Q: The target is a Rieske domain-containing protein from Acidobacteriota.

Target sequence: MNNKQWIRVTAMQNIPLREGRSVNVAGREIAIFNLGDRVLAIDGRCPHQGGPLAEGIVTGSTVVCPLHAWKISLETGSITKPDENPACVATHRTRIESGIVLVEVPEASQEMEERPLSCREQNRARLSASPSSSPAL

Starting minibinder: PGYQFVYIFNGEAYPEKEGPPSSLETFSADEITEDMAKKRYAAKRDIRRRLGTDNFQNLAVKQ

The predicted pose of the binder on its target:
């Protein structure tokens, strides 16, 4: 039972440098950002009051929500400002294939789990791509 | 090719093809204020309204 799928979204050249774009990927609103050397994807709405993160200012690997300037890491989904904020934005793996951006999302037919992982737990799992608990890098 | 892409920062629009001015690239996240973020958003909404263009935001539109 596969729980993830890769969806072809758009050509990388359609996302201007240091800009975000809001896309619907298998029914999910996702914000995709072109950082030049990579494309990063997060859920499209700020956890504060639903600010459209694709419209935010991008600097480094951080997006600044346009409503109240919450600062969200595009790499981890964590809120970096305000400090010590427990809120989180789900991240999604991305891949570039022949100039096309692909985004990994749950399959629409996925059955509900009894205890779904929190946003932080899901993001941590995605960032730990290696299956080993202690990879030698 | 009827789309217009611009980079908007602090209430001003810059041609996207040229990228942001180099001074904008030196702003860290901590230097971005709520006022700057709101001005950019307001400018983007104003440009969309004037241009009547879903094209400004249509990255995922399939052909």
């Amino acid at each position: 039972m596969n729980n993830k799928q890769w969806i072809r979204v758009t050509a990388m050249q359609n996302i201007p440098l240091r800009e975000g774009r809001s896309v619907n990927v298998a029914g999910r609103e996702i914000a995709i950002f072109n950082l030049g050397d990579r494309v990063l994807a997060i859920d499209g709405r700020c956890p504060h009051q639903g600010g459209p993160l694709a419209e935010g200012i991008v600097t480094g690997s951080t997006v600044v929500c346009p409503l109240h300037a919450w600062k969200i890491s595009l790499e981890t989904g964590s809120i970096t400002k305000p400090d010590e904020n427990p809120a989180c934005v789900a991240t999604h793996r991305t891949r570039i294939e022949s100039g096309i951006v692909l985004v990994e999302v749950p399959e629409a037919s996925q059955e509900m789990e009894e205890r779904p992982l929190s946003c932080r737990e899901q993001n941590r799992a995605r960032l730990s791509a290696s299956p080993s608990s202690s990879p030698a890098l | 090719p009827g789309y217009q892409f611009v980079y908007i920062f602090n209430g001003e629009a810059y041609p996207e093809k040229e990228g942001p001015p180099s001074s904008l690239e030196t702003f860290s996240a901590d230097e971005i204020t709520e006022d700057m973020a709101k001005k950019r958003y307001a400018a983007k909404r104003d440009i969309r309204r004037r241009l009547g263009t879903d094209n400004f935001q249509n990255l995922a539109v399939k052909q």

A: All structures and outcomes here are computed, not measured, and real binding may differ.

Q: The first design mutates the binder with L59Y and A60E. L59 rests against target N14 and I15, while A60 has no stable contact. How well does it bind?

A: Probably less well than before. Neither new side chain settles on the target, so the leucine's packing appears to be lost with nothing in return.

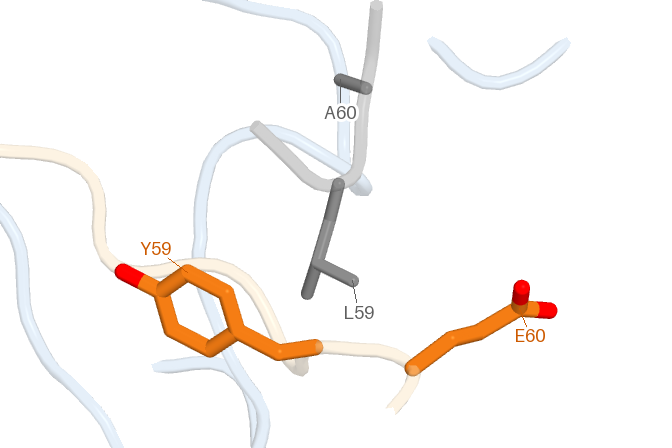
L59Y and A60E, with the old binder overlaid on the new pose, old side chains gray and new ones orange; target residues, otherwise blue, are too distant to appear. Only one of the repeated predictions is pictured each time, with dashes for its possible hydrogen bonds; the discussion ignores those that don't recur across predictions.

Q: R40, in the binder's first helix, forms a salt bridge with target E19, hydrogen-bonds to the backbone of E55 and G56, and touches I57. How does R40Y, together with A60V, change affinity?

A: It probably raises it greatly, and this becomes the baseline. Y40 hydrogen-bonds to target E19 and lies against G56 and I57, while V60 also reaches I57. Binder K44 and F56 gain hydrogen bonds involving backbone, to target A54 and R21 respectively. Covering the hydrophobic I57 while keeping a partner for E19 may explain the gain.

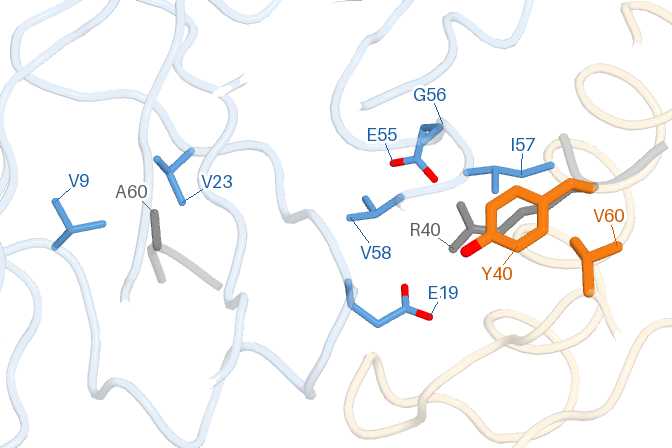
R40Y and A60V near target E19, G56 and I57.

Q: Binder Y41 sits against target P52, E55 and P66, and N55 has no lasting contact. Do Y41H and N55K favour complex formation?

A: They are predicted to disfavour it strongly. H41 loses target P52, K55 only grazes R21, and the binder shifts. The smaller, more polar ring may cover the prolines poorly.

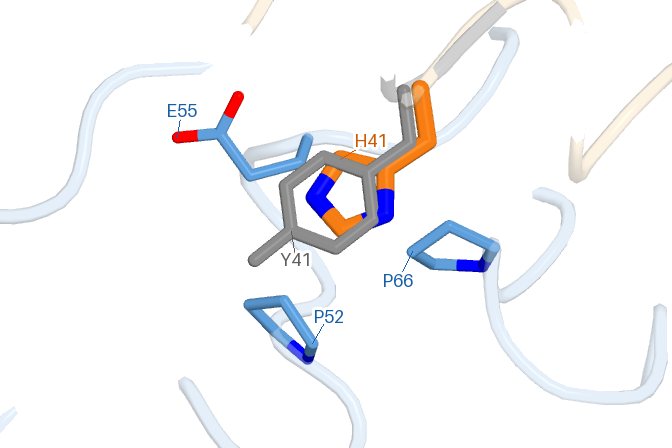
Y41H with target P52, E55 and P66.

Q: Binder E34 touches target H68, and N58 makes a backbone hydrogen bond with target E19. Should E34I with N58D be avoided?

A: Yes, predicted binding drops sharply. I34 adds contact with target A69, but D58 puts a negative charge beside E19, which loses its hydrogen bond to binder Y40. Repulsion is a plausible cause.

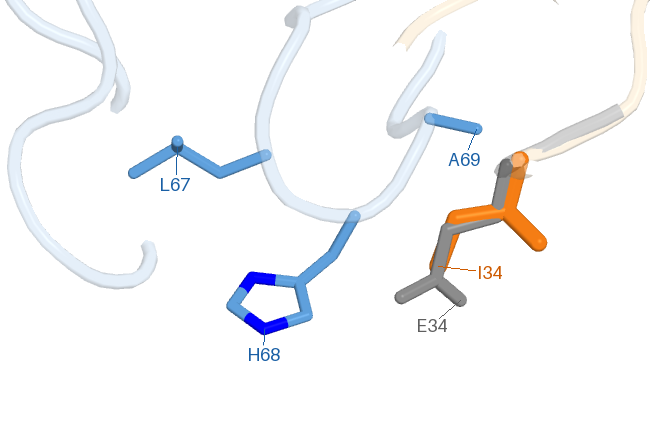
E34I with target L67, H68 and A69.

Q: Y40L and Y41H replace the tyrosines covering target E19, G56 and I57, and P52, E55 and P66, respectively. Are they positive, negative or null for affinity?

A: Strongly negative, most likely. L40 keeps only target I57, and H41 again loses P52. Both smaller side chains seem to leave this surface less well covered.

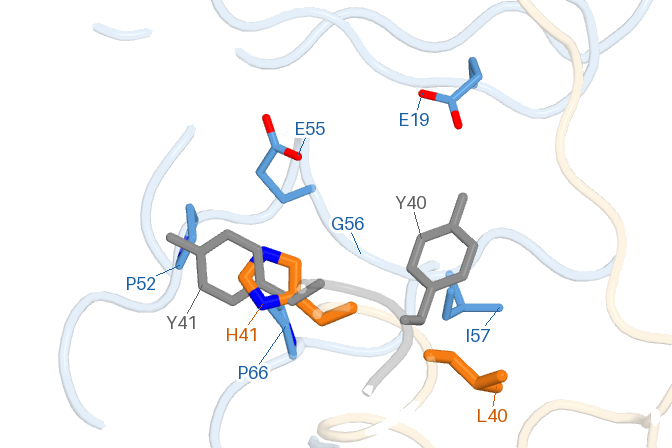
Y40L and Y41H near target E19, P52, I57 and P66.

Q: Binder D30 just brushes target K81, as L59 does target R18. After D30H and L59F, how well does the design bind?

A: Probably far less well. Neither replacement holds a contact, though such faint losses hardly explain so large a drop.

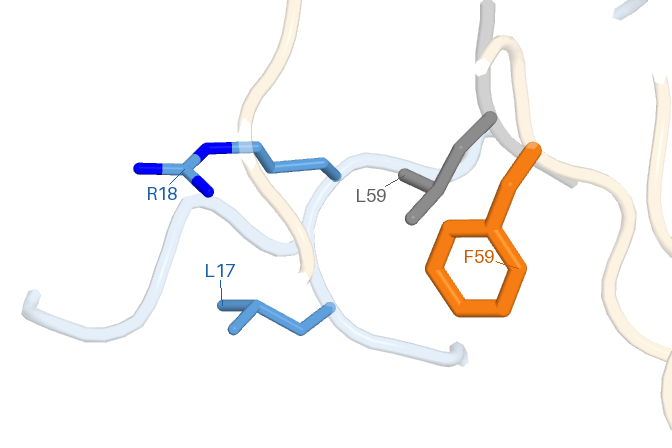
L59F near target L17 and R18.

Q: Next come Y40F and K44L. Y40 hydrogen-bonds to target E19. K44 forms salt bridges with target E19 and E55 and bonds to the A54 backbone, close to the positive R21. How does affinity change?

A: It probably falls steeply. F40 still covers target G56 and I57 but lacks the hydroxyl for E19, and L44 merely touches E55. The glutamates presumably need these polar partners.

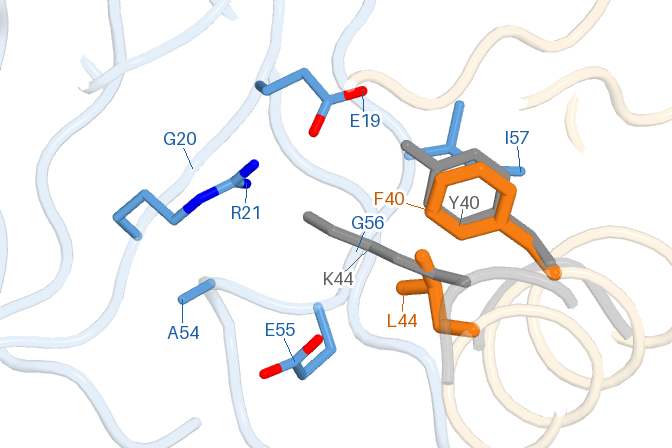
Y40F and K44L near target E19, E55, G56 and I57.

Q: Binder loop residue I32 nestles against target I57, T59 and V64, with a backbone hydrogen bond to K71. Is the complex favoured by I32V combined with Y40F, at the tyrosine bonded to target E19?

A: It is heavily disfavoured in the prediction. V32 keeps the backbone bond but no longer reaches target T59, and F40 again cannot bond to E19. Either loss could be responsible.

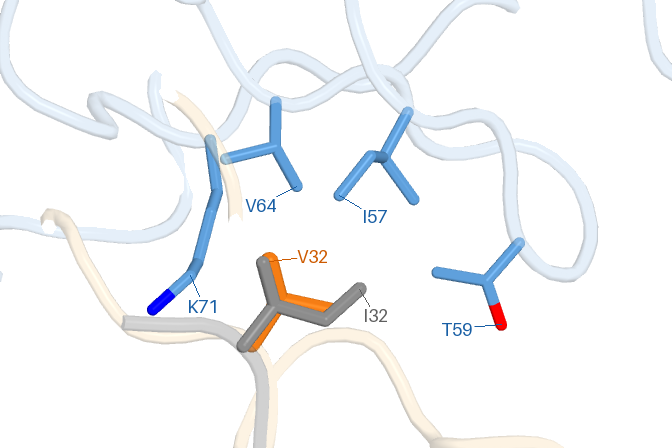
I32V with target I57, T59, V64 and K71.

Q: Binder D30 and M36 make only glancing contact with target K81 and I57, respectively. Should D30S with M36F be avoided?

A: Yes, modelled binding is much weaker. S30 has no stable contact, and F36 settles on target I57 while binder V60 loses it. The ring may crowd out the valine, or the aspartate may matter more than it appears to.

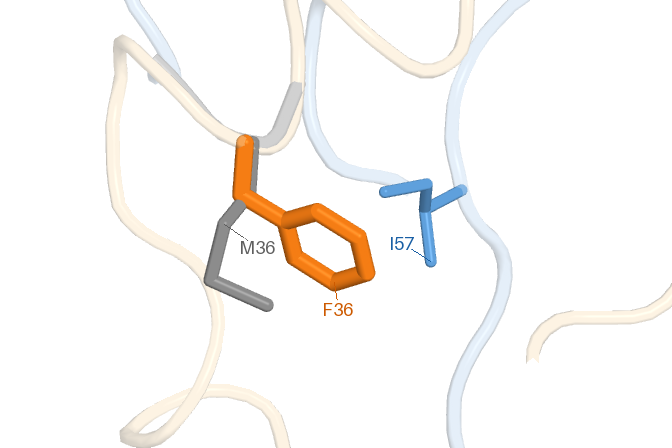
M36F with target I57.

Q: Binder D54 meets target R21 through a salt bridge, packing and a backbone hydrogen bond. How do you rate D54V with Y40L, at the tyrosine spanning target E19, G56 and I57?

A: Very negative for affinity, most likely. V54 loses the target, and L40 holds only I57. Binder N55 picks up a hydrogen bond to target R21, apparently too little to compensate.

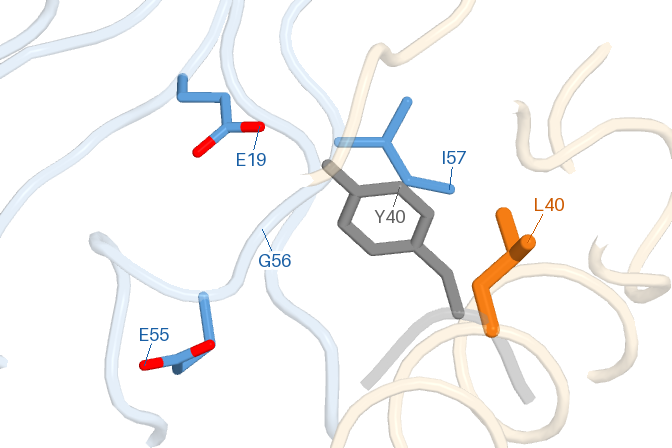
Y40L with target E19, E55, G56 and I57.

Q: Binder R48 forms a salt bridge with target E55, and I32 contacts target I57, T59 and V64. How well does a design with I32V and R48E bind?

A: Probably much less well. V32 again falls short of target T59, and E48 faces E55 with the same charge, likely turning attraction into repulsion.

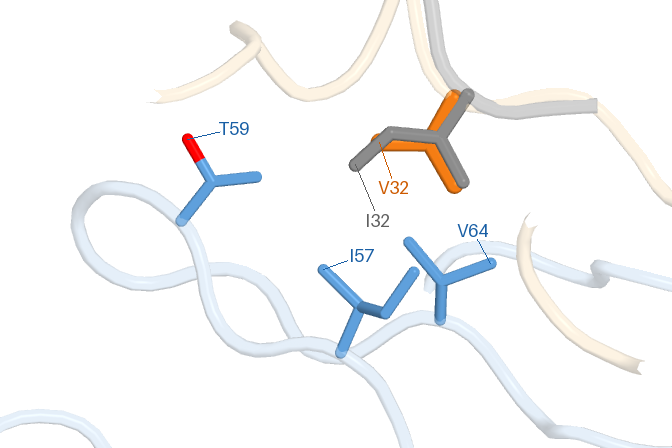
I32V with target I57, T59 and V64.

Q: F5, in the binder's first strand, has no stable target contact, and N58 bonds to target E19 through its backbone. What do F5L and N58L do to affinity?

A: They probably raise it, and both join the baseline. L58 keeps the backbone bond, which needs no particular side chain, and L5 stays off the target. Binder K44 even loses its salt bridge to target E55, so the contacts don't explain the gain.

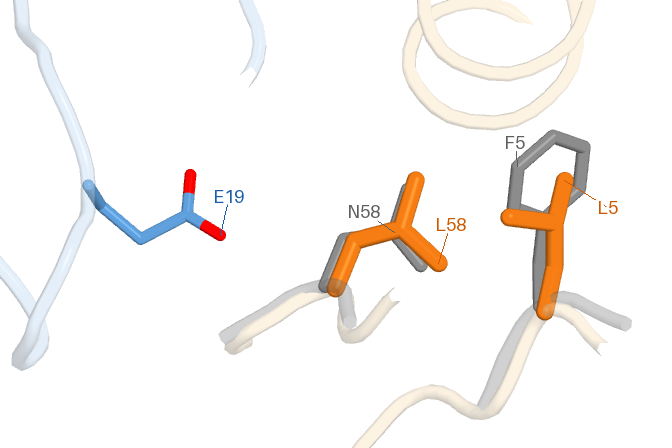
N58L and F5L, with target E19.

Q: Neither E16 nor K39 of the binder has a lasting target contact. Do E16Y and K39R favour or disfavour the complex?

A: They are predicted to favour it, giving a new baseline. Neither new residue engages the target, but binder A37 gains contact with target A69, and binder Q57 with target L17, while binder K44 loses its bond to target A54. Any benefit seems indirect.

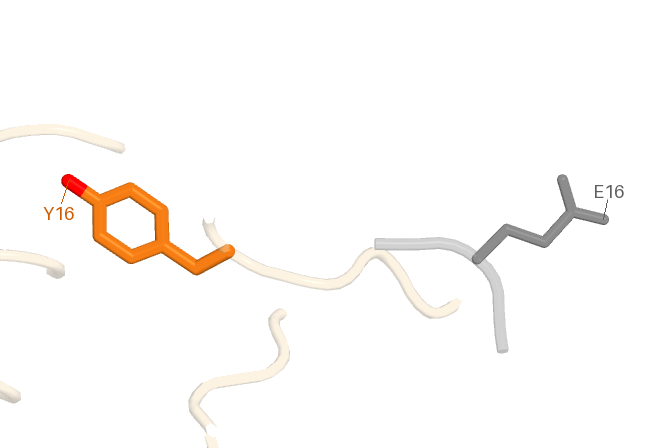
E16Y, with the old binder overlaid on the new pose and no target residue close enough to draw.

Q: Binder F56 skims target P16 and E19, and V60 rests on target I57. Should F56M with V60Y be avoided?

A: Yes, expected binding drops. The new residues keep similar contacts, but binder I32 loses target T59, and binder R48 comes near the positive target R21. The bulkier tyrosine may disturb the fit, although binder K44 regains target E55.

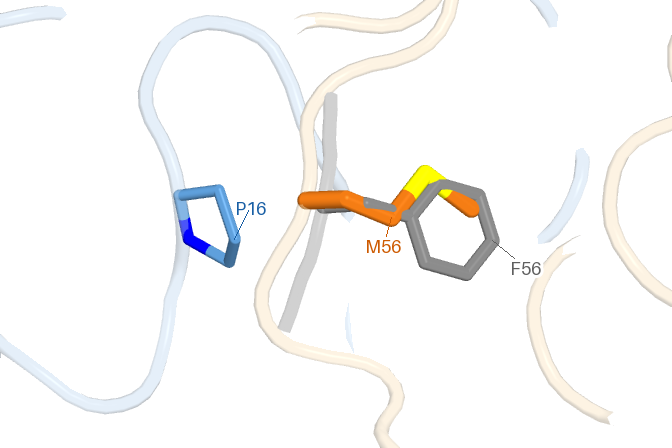
F56M with target P16.

Q: Binder L5 and D35 have no stable target contacts. How do you rate L5F with D35E for affinity?

A: Null, most likely, so the baseline stays. Neither replacement engages the target. Restoring F5 at no apparent cost hints that N58L drove the earlier gain, though D35E clouds the comparison.

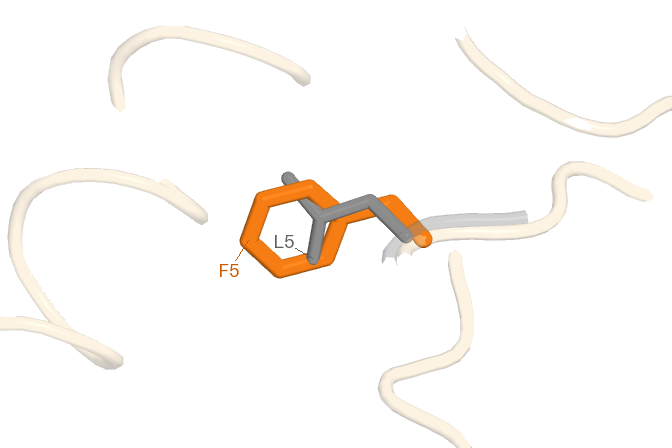
L5F, with no target residue close enough to draw.

Q: Binder A37 lies against target P66 and A69, and Y41 against target P52, E55 and P66. After A37L and Y41H, how well does the design bind?

A: Probably far less well. L37 additionally reaches target I57 and V64, but H41 loses both prolines. Binder I32 loses target T59 and its bond to K71, and binder Y40 loses target G56. The leucine may wedge the surfaces apart, though every design with Y41H fares badly.

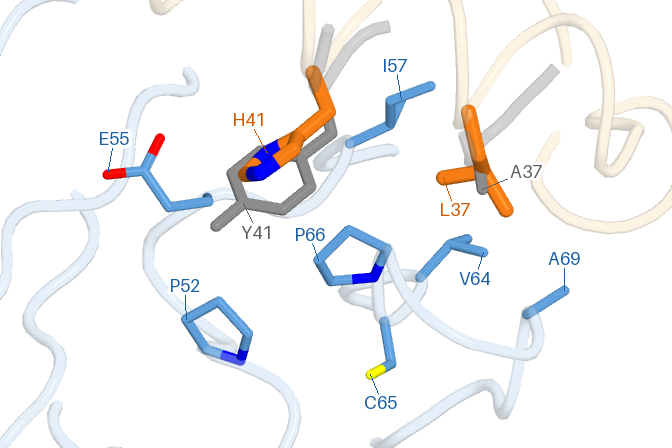
A37L and Y41H near target P52, I57, V64, P66 and A69.

Q: Which design is best overall?

A: The one carrying F5L, E16Y, K39R, R40Y, N58L and A60V. It is predicted to bind far better than the start, with a confidently modelled interface.

Final sequence: PGYQLVYIFNGEAYPYKEGPPSSLETFSADEITEDMAKRYYAAKRDIRRRLGTDNFQLLVVKQ

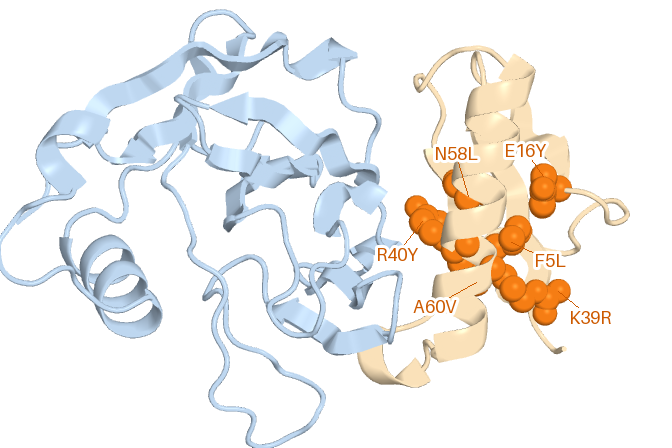
The final complex, with the target pale blue, the binder pale orange and side chains that differ from the start as orange spheres.

Q: What does this target want from a binder?

A: The predictions favour hydrophobic cover around target I57, from binder I32, V60 and Y40, whose hydroxyl also bonds to target E19. They favour tyrosine at binder position 41, over target P52 and P66, with a small residue at 37 beside it. Positive binder K44 and R48 suit target E19 and E55, and acidic binder D54 suits target R21. Backbone hydrogen bonds from binder F27, I32 and L58 to target T59, K71 and E19 complete the fit.

Designs fare worse with acids at binder 48 or 58, smaller residues at 32, 40 or 41, no positive charge at 44, replacements for D30 or D54, or aromatics at 36, 59 or 60. Because the mutations all come in pairs, these individual preferences remain inferences.